The binder covered the N-terminal stretch of its target, a bacterial pyridoxal 4-dehydrogenase: an extended strand, followed by a short helix and a loop. It was an 81-residue minibinder that laid its first strand alongside the target's strand and its first helix across the neighbouring side chains. Nothing here was measured, since the structures were modelled and each effect was computed by comparing predicted interfaces.

Target sequence: MIKGWGLGVNKVEPCELTLDLTEAQPDGFLLAGRYTLLDHDRALQRLMDAALAQNVEIVVGGPYSSGILAGGAHFEYQKASPAIVNKVEQIKRIAAAHGVDIKAAALQFSLANPAVAAVIPGSSRPDRIAEDVAALSAVIPAAFWQAMREAKLVSERAPLPITGA

Starting binder: DDLELIVKLRPGRKILEVRPEIDSNEEAVRFLRAFLRFKERSRRRSERRGEVSAEEIKRDLGRFFRENGFSVRVSSFEVLR

Computed backbone of the complex, before any changes:
Amino acid sequence: MIKGWGLGVNKVEPCELTLDLTEAQPDGFLLAGRYTLLDHDRALQRLMDAALAQNVEIVVGGPYSSGILAGGAHFEYQKASPAIVNKVEQIKRIAAAHGVDIKAAALQFSLANPAVAAVIPGSSRPDRIAEDVAALSAVIPAAFWQAMREAKLVSERAPLPITGA
Amino acid sequence: DDLELIVKLRPGRKILEVRPEIDSNEEAVRFLRAFLRFKERSRRRSERRGEVSAEEIKRDLGRFFRENGFSVRVSSFEVLR
């Protein structure tokens, strides 16, 4: 018998359509690449709030955006639009100015939304668990997140992992 | 582009992955509604006949989608714990 079900998608719309079907009642969504430091505005329009309200868990896949956010010396994808390249460069500059590891910021960003139950780095398996656990523990100064909002690199609607007593 | 249906089965810890060839949001909705019909049918069958094997569910699910006009690839694996 079927115990539970959900969808794995790389677009927001199928998840929203599923939530509109009252009889569907999915347990969760694996959302590849649509709630990341680089791309999160569309998911924040409706999906994230709707999933939280219906107790549908979101697992974010690919928080590093296929390696584009993995650091300045890494191979870049050649098909990235000028707008994406510019956004990545702005993120890199702010991260450098605040001593922030971009991988740590990307991972912590995706987890900060209360609708997100988990993050899976990589496409098909968690093969860098020790490195990713360390990224979760990194202390990221509030000034970094404030600069990111000021530069409009993160949505005003995005919950941020600002911890400060 | 990509849509995958993930189904958890009982008894055991089998997971089915169903990958349809989907070209539009309309097809995605039809696929979801077809799955919901299969799920209800499977529930009623289980109440009448007792539980069926995961391999039978996998076969029946694949057949059901194909009978409803979908080209699907169905795979399965077992989750430990």

Round 1 combined I6L and R10G, and the target was predicted to be bound far better than by the starting design. Both positions lay in the binder's first strand and kept their backbone hydrogen bonds, to target Gly6 and Met1 respectively. Ile6 had also packed against target Leu7 and Arg10 against target Lys3. Those contacts went, while binder Leu32 reached target Leu21. Removing a positive charge beside a lysine may have helped, but neither mutation was tested alone. Both were carried forward as the running best.

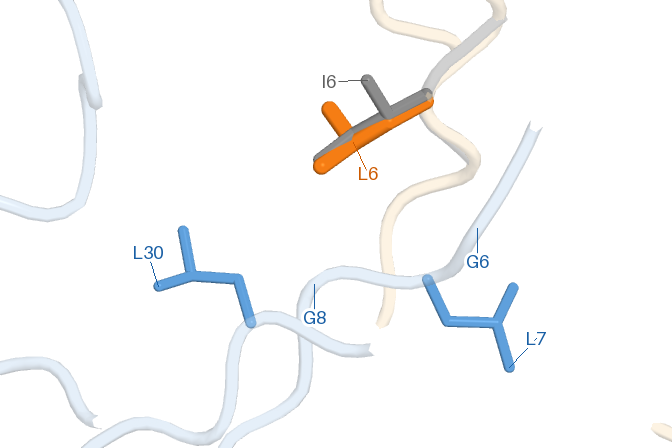
I6L beside target Gly6, Leu7, Gly8 and Leu30, with the old side chain in gray, the new one in orange and the target's residues in blue. These views use one predicted model apiece and draw its polar contacts as dashes; some don't hold up in repeat predictions, and the text doesn't count them.

In round 2, the modelled grip of the L9N variant on the target loosened sharply. Leu9, in the binder's first strand, had packed against target Ile2. Asparagine instead hydrogen-bonded to the backbone of target Met1, and binder Gly10 lost its own backbone bond to that residue. The polar side chain apparently gave up hydrophobic packing and disturbed the strand pairing, so Leu9 stayed.

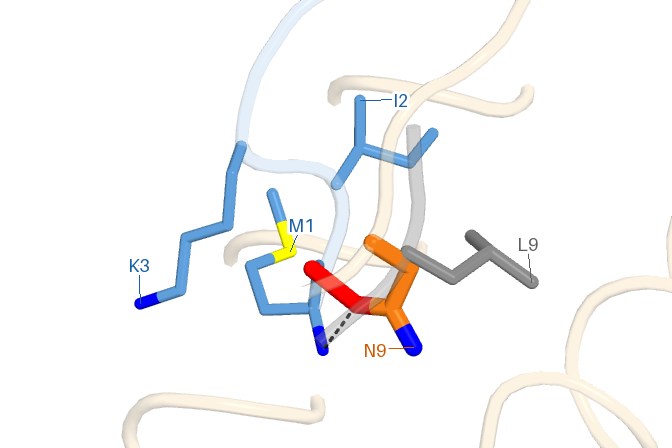
L9N with target Met1, Ile2 and Lys3.

Round 3 tried F38L, which was predicted to be a much weaker binder than the running best. Phe38 reached target Ile2 from the binder's first helix. With leucine, the complex could not be modelled reliably, leaving no new contacts to interpret. The smaller side chain may have left the space around Ile2 underfilled. Phe38 was retained.

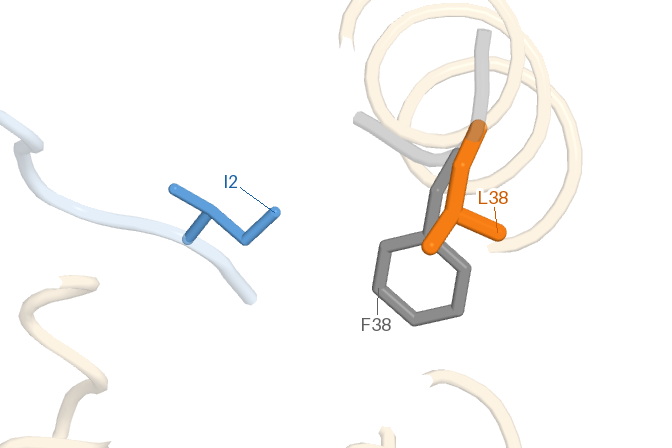
F38L next to target Ile2.

For L5F, in round 4, computed binding was far lower. Leu5, in the middle of the binder's first strand, had rested against target Trp5. The phenylalanine variant gave no trustworthy binding arrangement, so any explanation is tentative, but a rigid ring may have fitted poorly where leucine's shape had suited. The mutation was dropped.

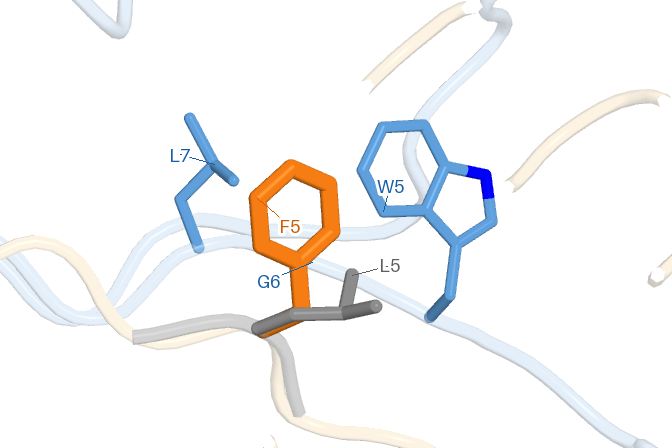
L5F with target Trp5, Gly6 and Leu7.

Introduced in round 5, N25R produced a predicted gain in binding. Asn25, in the binder's first helix, had packed against target Leu17, and arginine did the same. Elsewhere, binder Leu6 picked up target Gly8 and binder Leu36 picked up target Trp5, while the binder's Asp2, Leu3 and Leu32 lost contacts with target Asn10, Pro14 and Leu7, respectively. This reshuffling did not clearly explain the gain, although a long, positive side chain could suit a spot between target Leu17 and the acidic Glu13. N25R joined the running best.

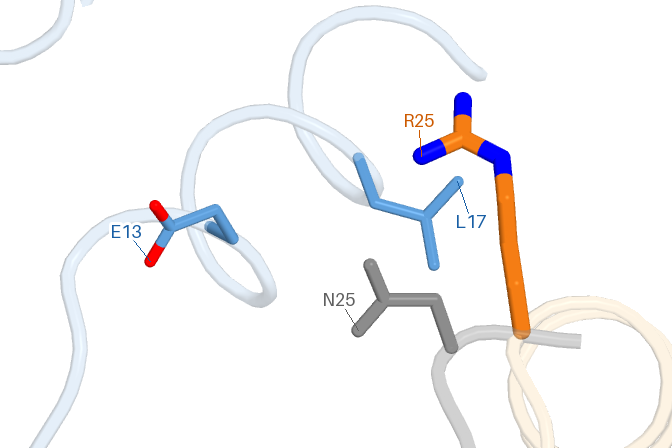
N25R near target Glu13 and Leu17.

The takeaway for R25F, in round 6, was that predicted binding deteriorated badly. Phenylalanine kept the contact with target Leu17 and also pressed against target Glu13. Binder Asp2 gained hydrogen bonds to target Asn10, but binder Leu6 came away from target Leu7 and Gly8, and binder Val29 from target Leu21. A nonpolar ring was probably a poor neighbour for a carboxylate, and it may have shifted the binder's seating. Arg25 stayed.

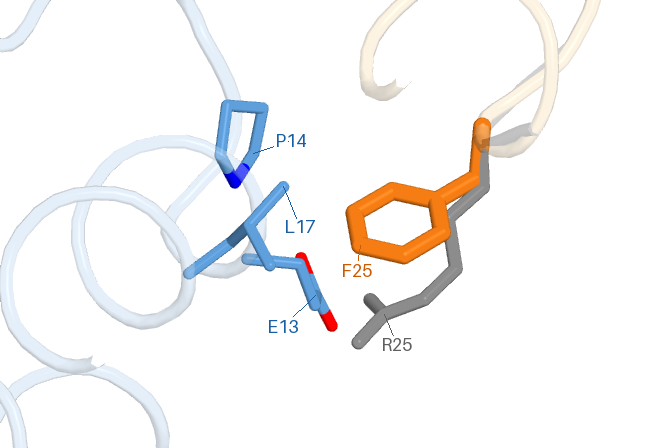
R25F with target Glu13, Pro14 and Leu17, the old binder laid onto the new pose.

Following E17Q, in round 7, the target was expected to be bound about as well as by the running best. This position lay in the binder's second strand, and neither glutamate nor glutamine made a lasting contact with the target, which probably explains why removing the charge mattered so little. The mutation was not kept.

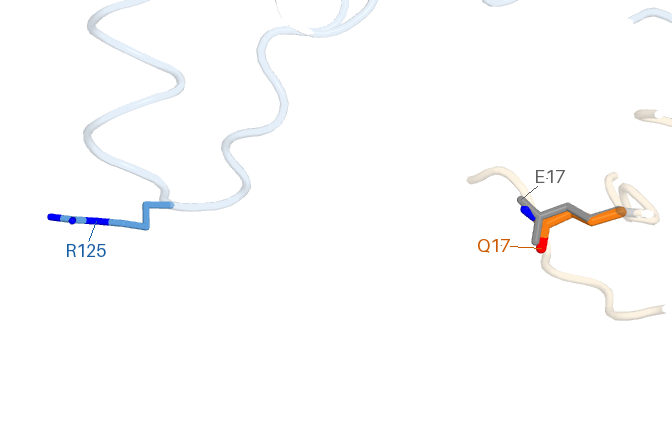
E17Q with target Arg125.

In round 8, the V7A variant's predicted hold on the target loosened. Val7, in the binder's first strand, had packed against target Ile2, whereas alanine only grazed target Ile2, Gly4 and Trp5. Binder Phe35 gained a contact with Ile2, and binder Leu6 lost one with target Gly8. A methyl group was probably too small for the space, and alanine also favors strands less than valine does. Val7 remained.

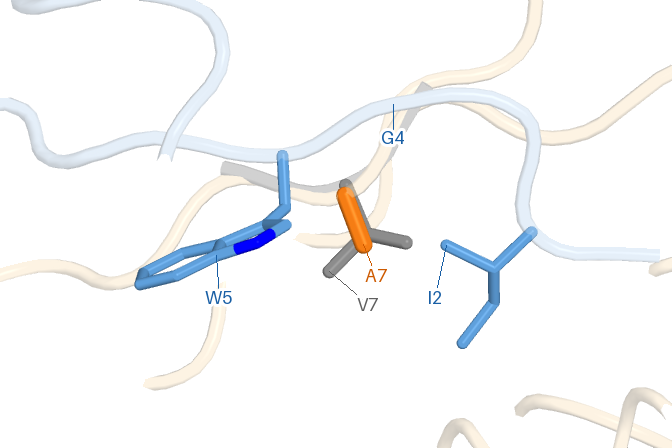
V7A among target Ile2, Gly4 and Trp5.

Round 9 tested G10V, which was modelled as a weaker binder than the running best. Valine kept glycine's backbone bond to target Met1 and added packing against target Met1 and Lys3. Binder Leu32 gained target Leu7, but the binder's Leu6, Val29 and Leu36 lost touch with target Gly8, Leu21 and Trp5, respectively. A side chain at this end of the strand may have nudged the rest of the interface out of place, which would also fit the earlier result when Arg10 was removed. Gly10 was retained.

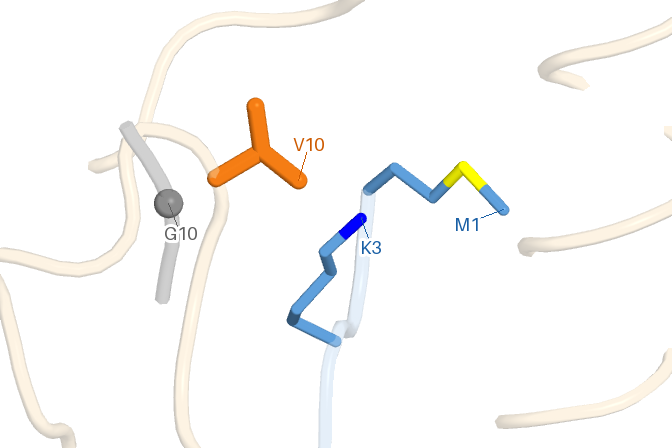
G10V beside target Met1 and Lys3.

For L5I, in round 10, predicted binding was much lower. Where leucine had packed against target Trp5, isoleucine only brushed Trp5, Gly6 and Leu7. The binder's helix suffered too, as Arg25 lost target Leu17, Val29 lost target Leu21 and Lys39 lost target Ile2. Isoleucine matches leucine in size but branches closer to the backbone. Together with L5F, this suggested that the site depended on shape as well as hydrophobicity. Leu5 stayed.

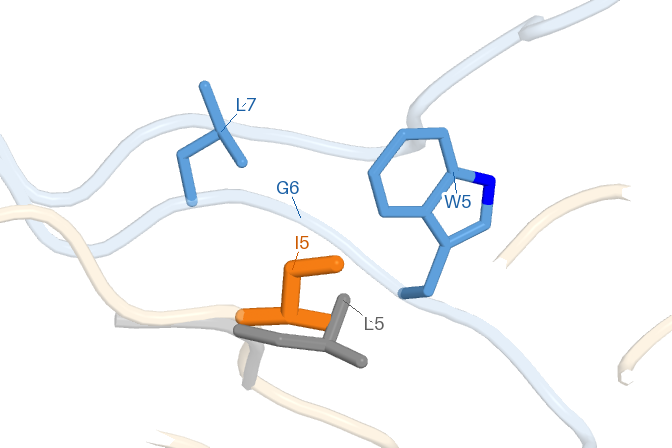
L5I with target Trp5, Gly6 and Leu7.

In round 11, A28F brought a gain in computed binding. Ala28, in the binder's first helix, had scarcely reached target Leu17, while phenylalanine packed against both Pro14 and Leu17 on the target's helix. Binder Arg25 now formed a salt bridge with target Glu13, and binder Asp2 hydrogen-bonded to target Asn10. Binder Leu6 lost target Gly8, and binder Val29 lost target Leu17. The larger side chain probably filled a hydrophobic gap that alanine had left open. A28F was carried into the running best.

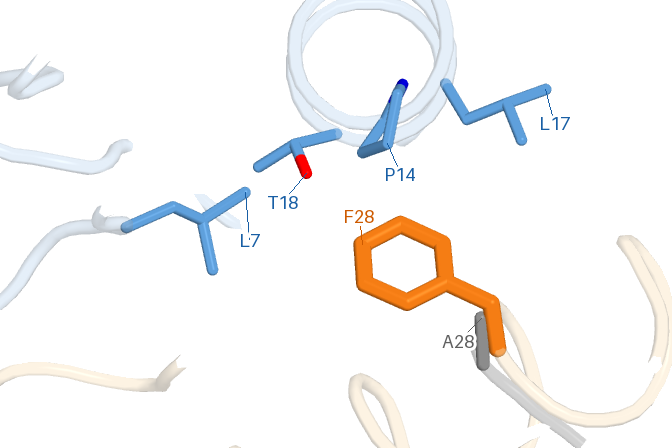
A28F facing target Leu7, Pro14, Leu17 and Thr18.

With F38W, in round 12, predicted binding held steady. Tryptophan packed against target Ile2 as phenylalanine had, although binder Lys39 lost its contact with Ile2 and binder Ile57 its contact with target Met1. Set beside F38L, this suggested that the position needed a large, perhaps aromatic, side chain, with nothing to gain from exceeding phenylalanine. Phe38 was kept.

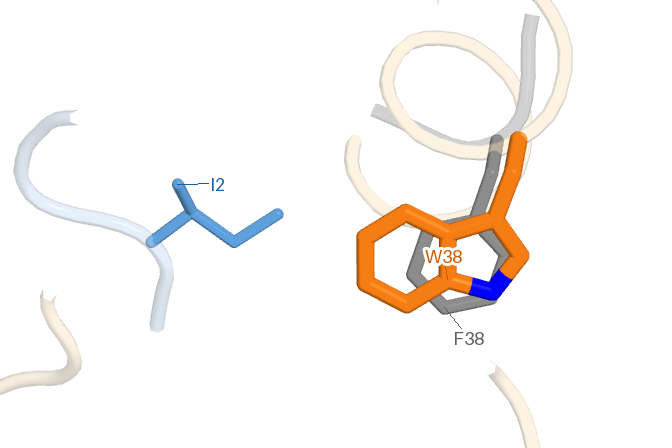
F38W next to target Ile2.

After D1S, in round 13, the target was predicted to be held about as well as before. Asp1, at the binder's N-terminal tip, had only skimmed target Asn10 and Lys11, and serine made no persistent contact. Binder Asp2 lost its hydrogen bonds to target Asn10, and binder Glu4 its packing on target Gly8, suggesting that these peripheral contacts contributed little. The running best was unchanged.

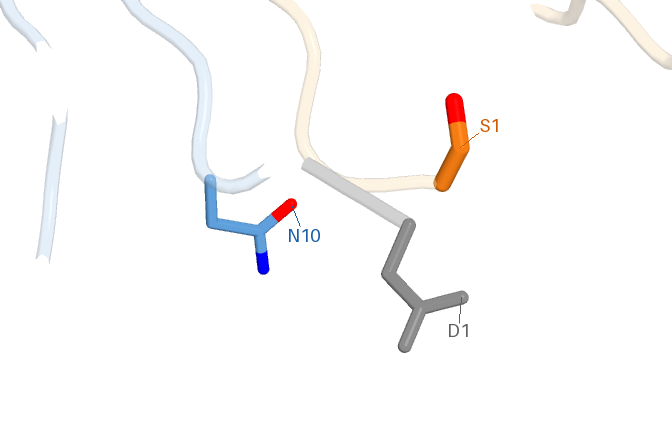
D1S near target Asn10.

In round 14, the modelled grip of the F28I variant neither tightened nor loosened appreciably. Isoleucine covered target Pro14 and Leu17, just as phenylalanine had. The binder's Leu3, Val29 and Leu32 gained packing on target Pro14, Leu17 and Leu7, respectively, while binder Asp2 lost its packing on target Asn10 and Val29 left target Leu21. Hydrophobic bulk seemed to matter here, with no need for a ring. Phe28 stayed.

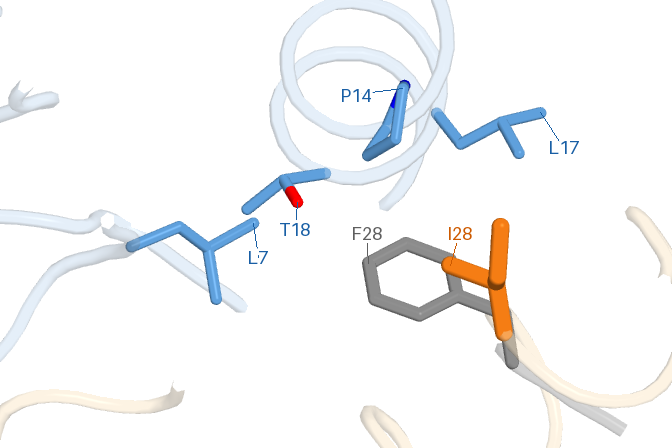
F28I facing target Leu7, Pro14, Leu17 and Thr18.

Round 15 paired D1E with L6N, giving a variant predicted to bind about as effectively as the running best. Glutamate at the binder's tip skimmed target Asn10 and Lys11, as aspartate had. Asn6 kept the backbone bond to target Gly6 but gave up leucine's packing on target Leu7. Binder Glu4 also lost its packing on target Gly8, and binder Val29 on target Leu21. Position 6 appeared to act mostly through its backbone, though the paired mutations could have masked each other. Neither was adopted.

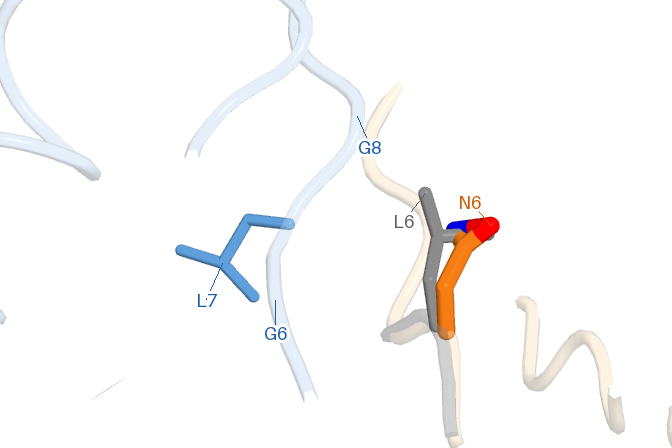
L6N with target Gly6, Leu7 and Gly8.

The best design overall came from round 11 and carried I6L, R10G, N25R and A28F. It was predicted to bind far better than the starting design, and its interface was modelled with confidence.

Final binder: DDLELLVKLGPGRKILEVRPEIDSREEFVRFLRAFLRFKERSRRRSERRGEVSAEEIKRDLGRFFRENGFSVRVSSFEVLR

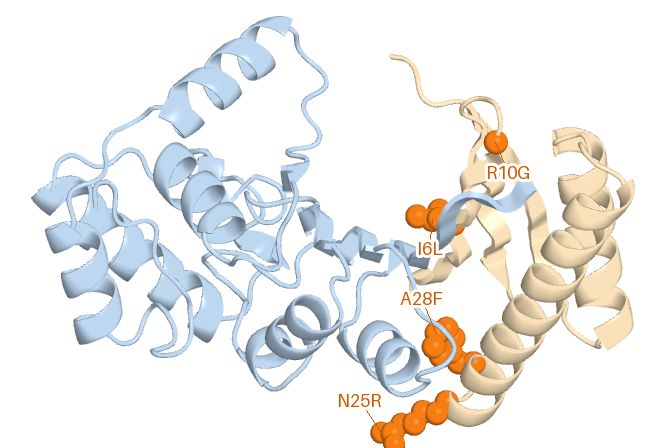
The whole final complex, with the target in pale blue, the binder in pale orange and the side chains that differ from the start as orange spheres.

For this target, the predictions favored a binder strand paired with the target's N-terminal strand, through backbone bonds from binder positions 4, 6, 8 and 10, and supported by well-fitted hydrophobic side chains. On the binder, that meant Leu5 against target Trp5, and Val7, Leu9 and an aromatic residue at 38 around target Ile2. Glycine was preferred at 10. Facing the target's helix, the predictions favored phenylalanine or isoleucine at 28, over target Pro14 and Leu17, and arginine at 25, within reach of target Glu13. Binder positions 1 and 17, and probably the side chain at 6, tolerated the changes tried. The changes to avoid were shrinking the side chains around target Ile2 or making them polar, reshaping binder Leu5, putting valine at 10, and placing a nonpolar ring at 25, beside target Glu13.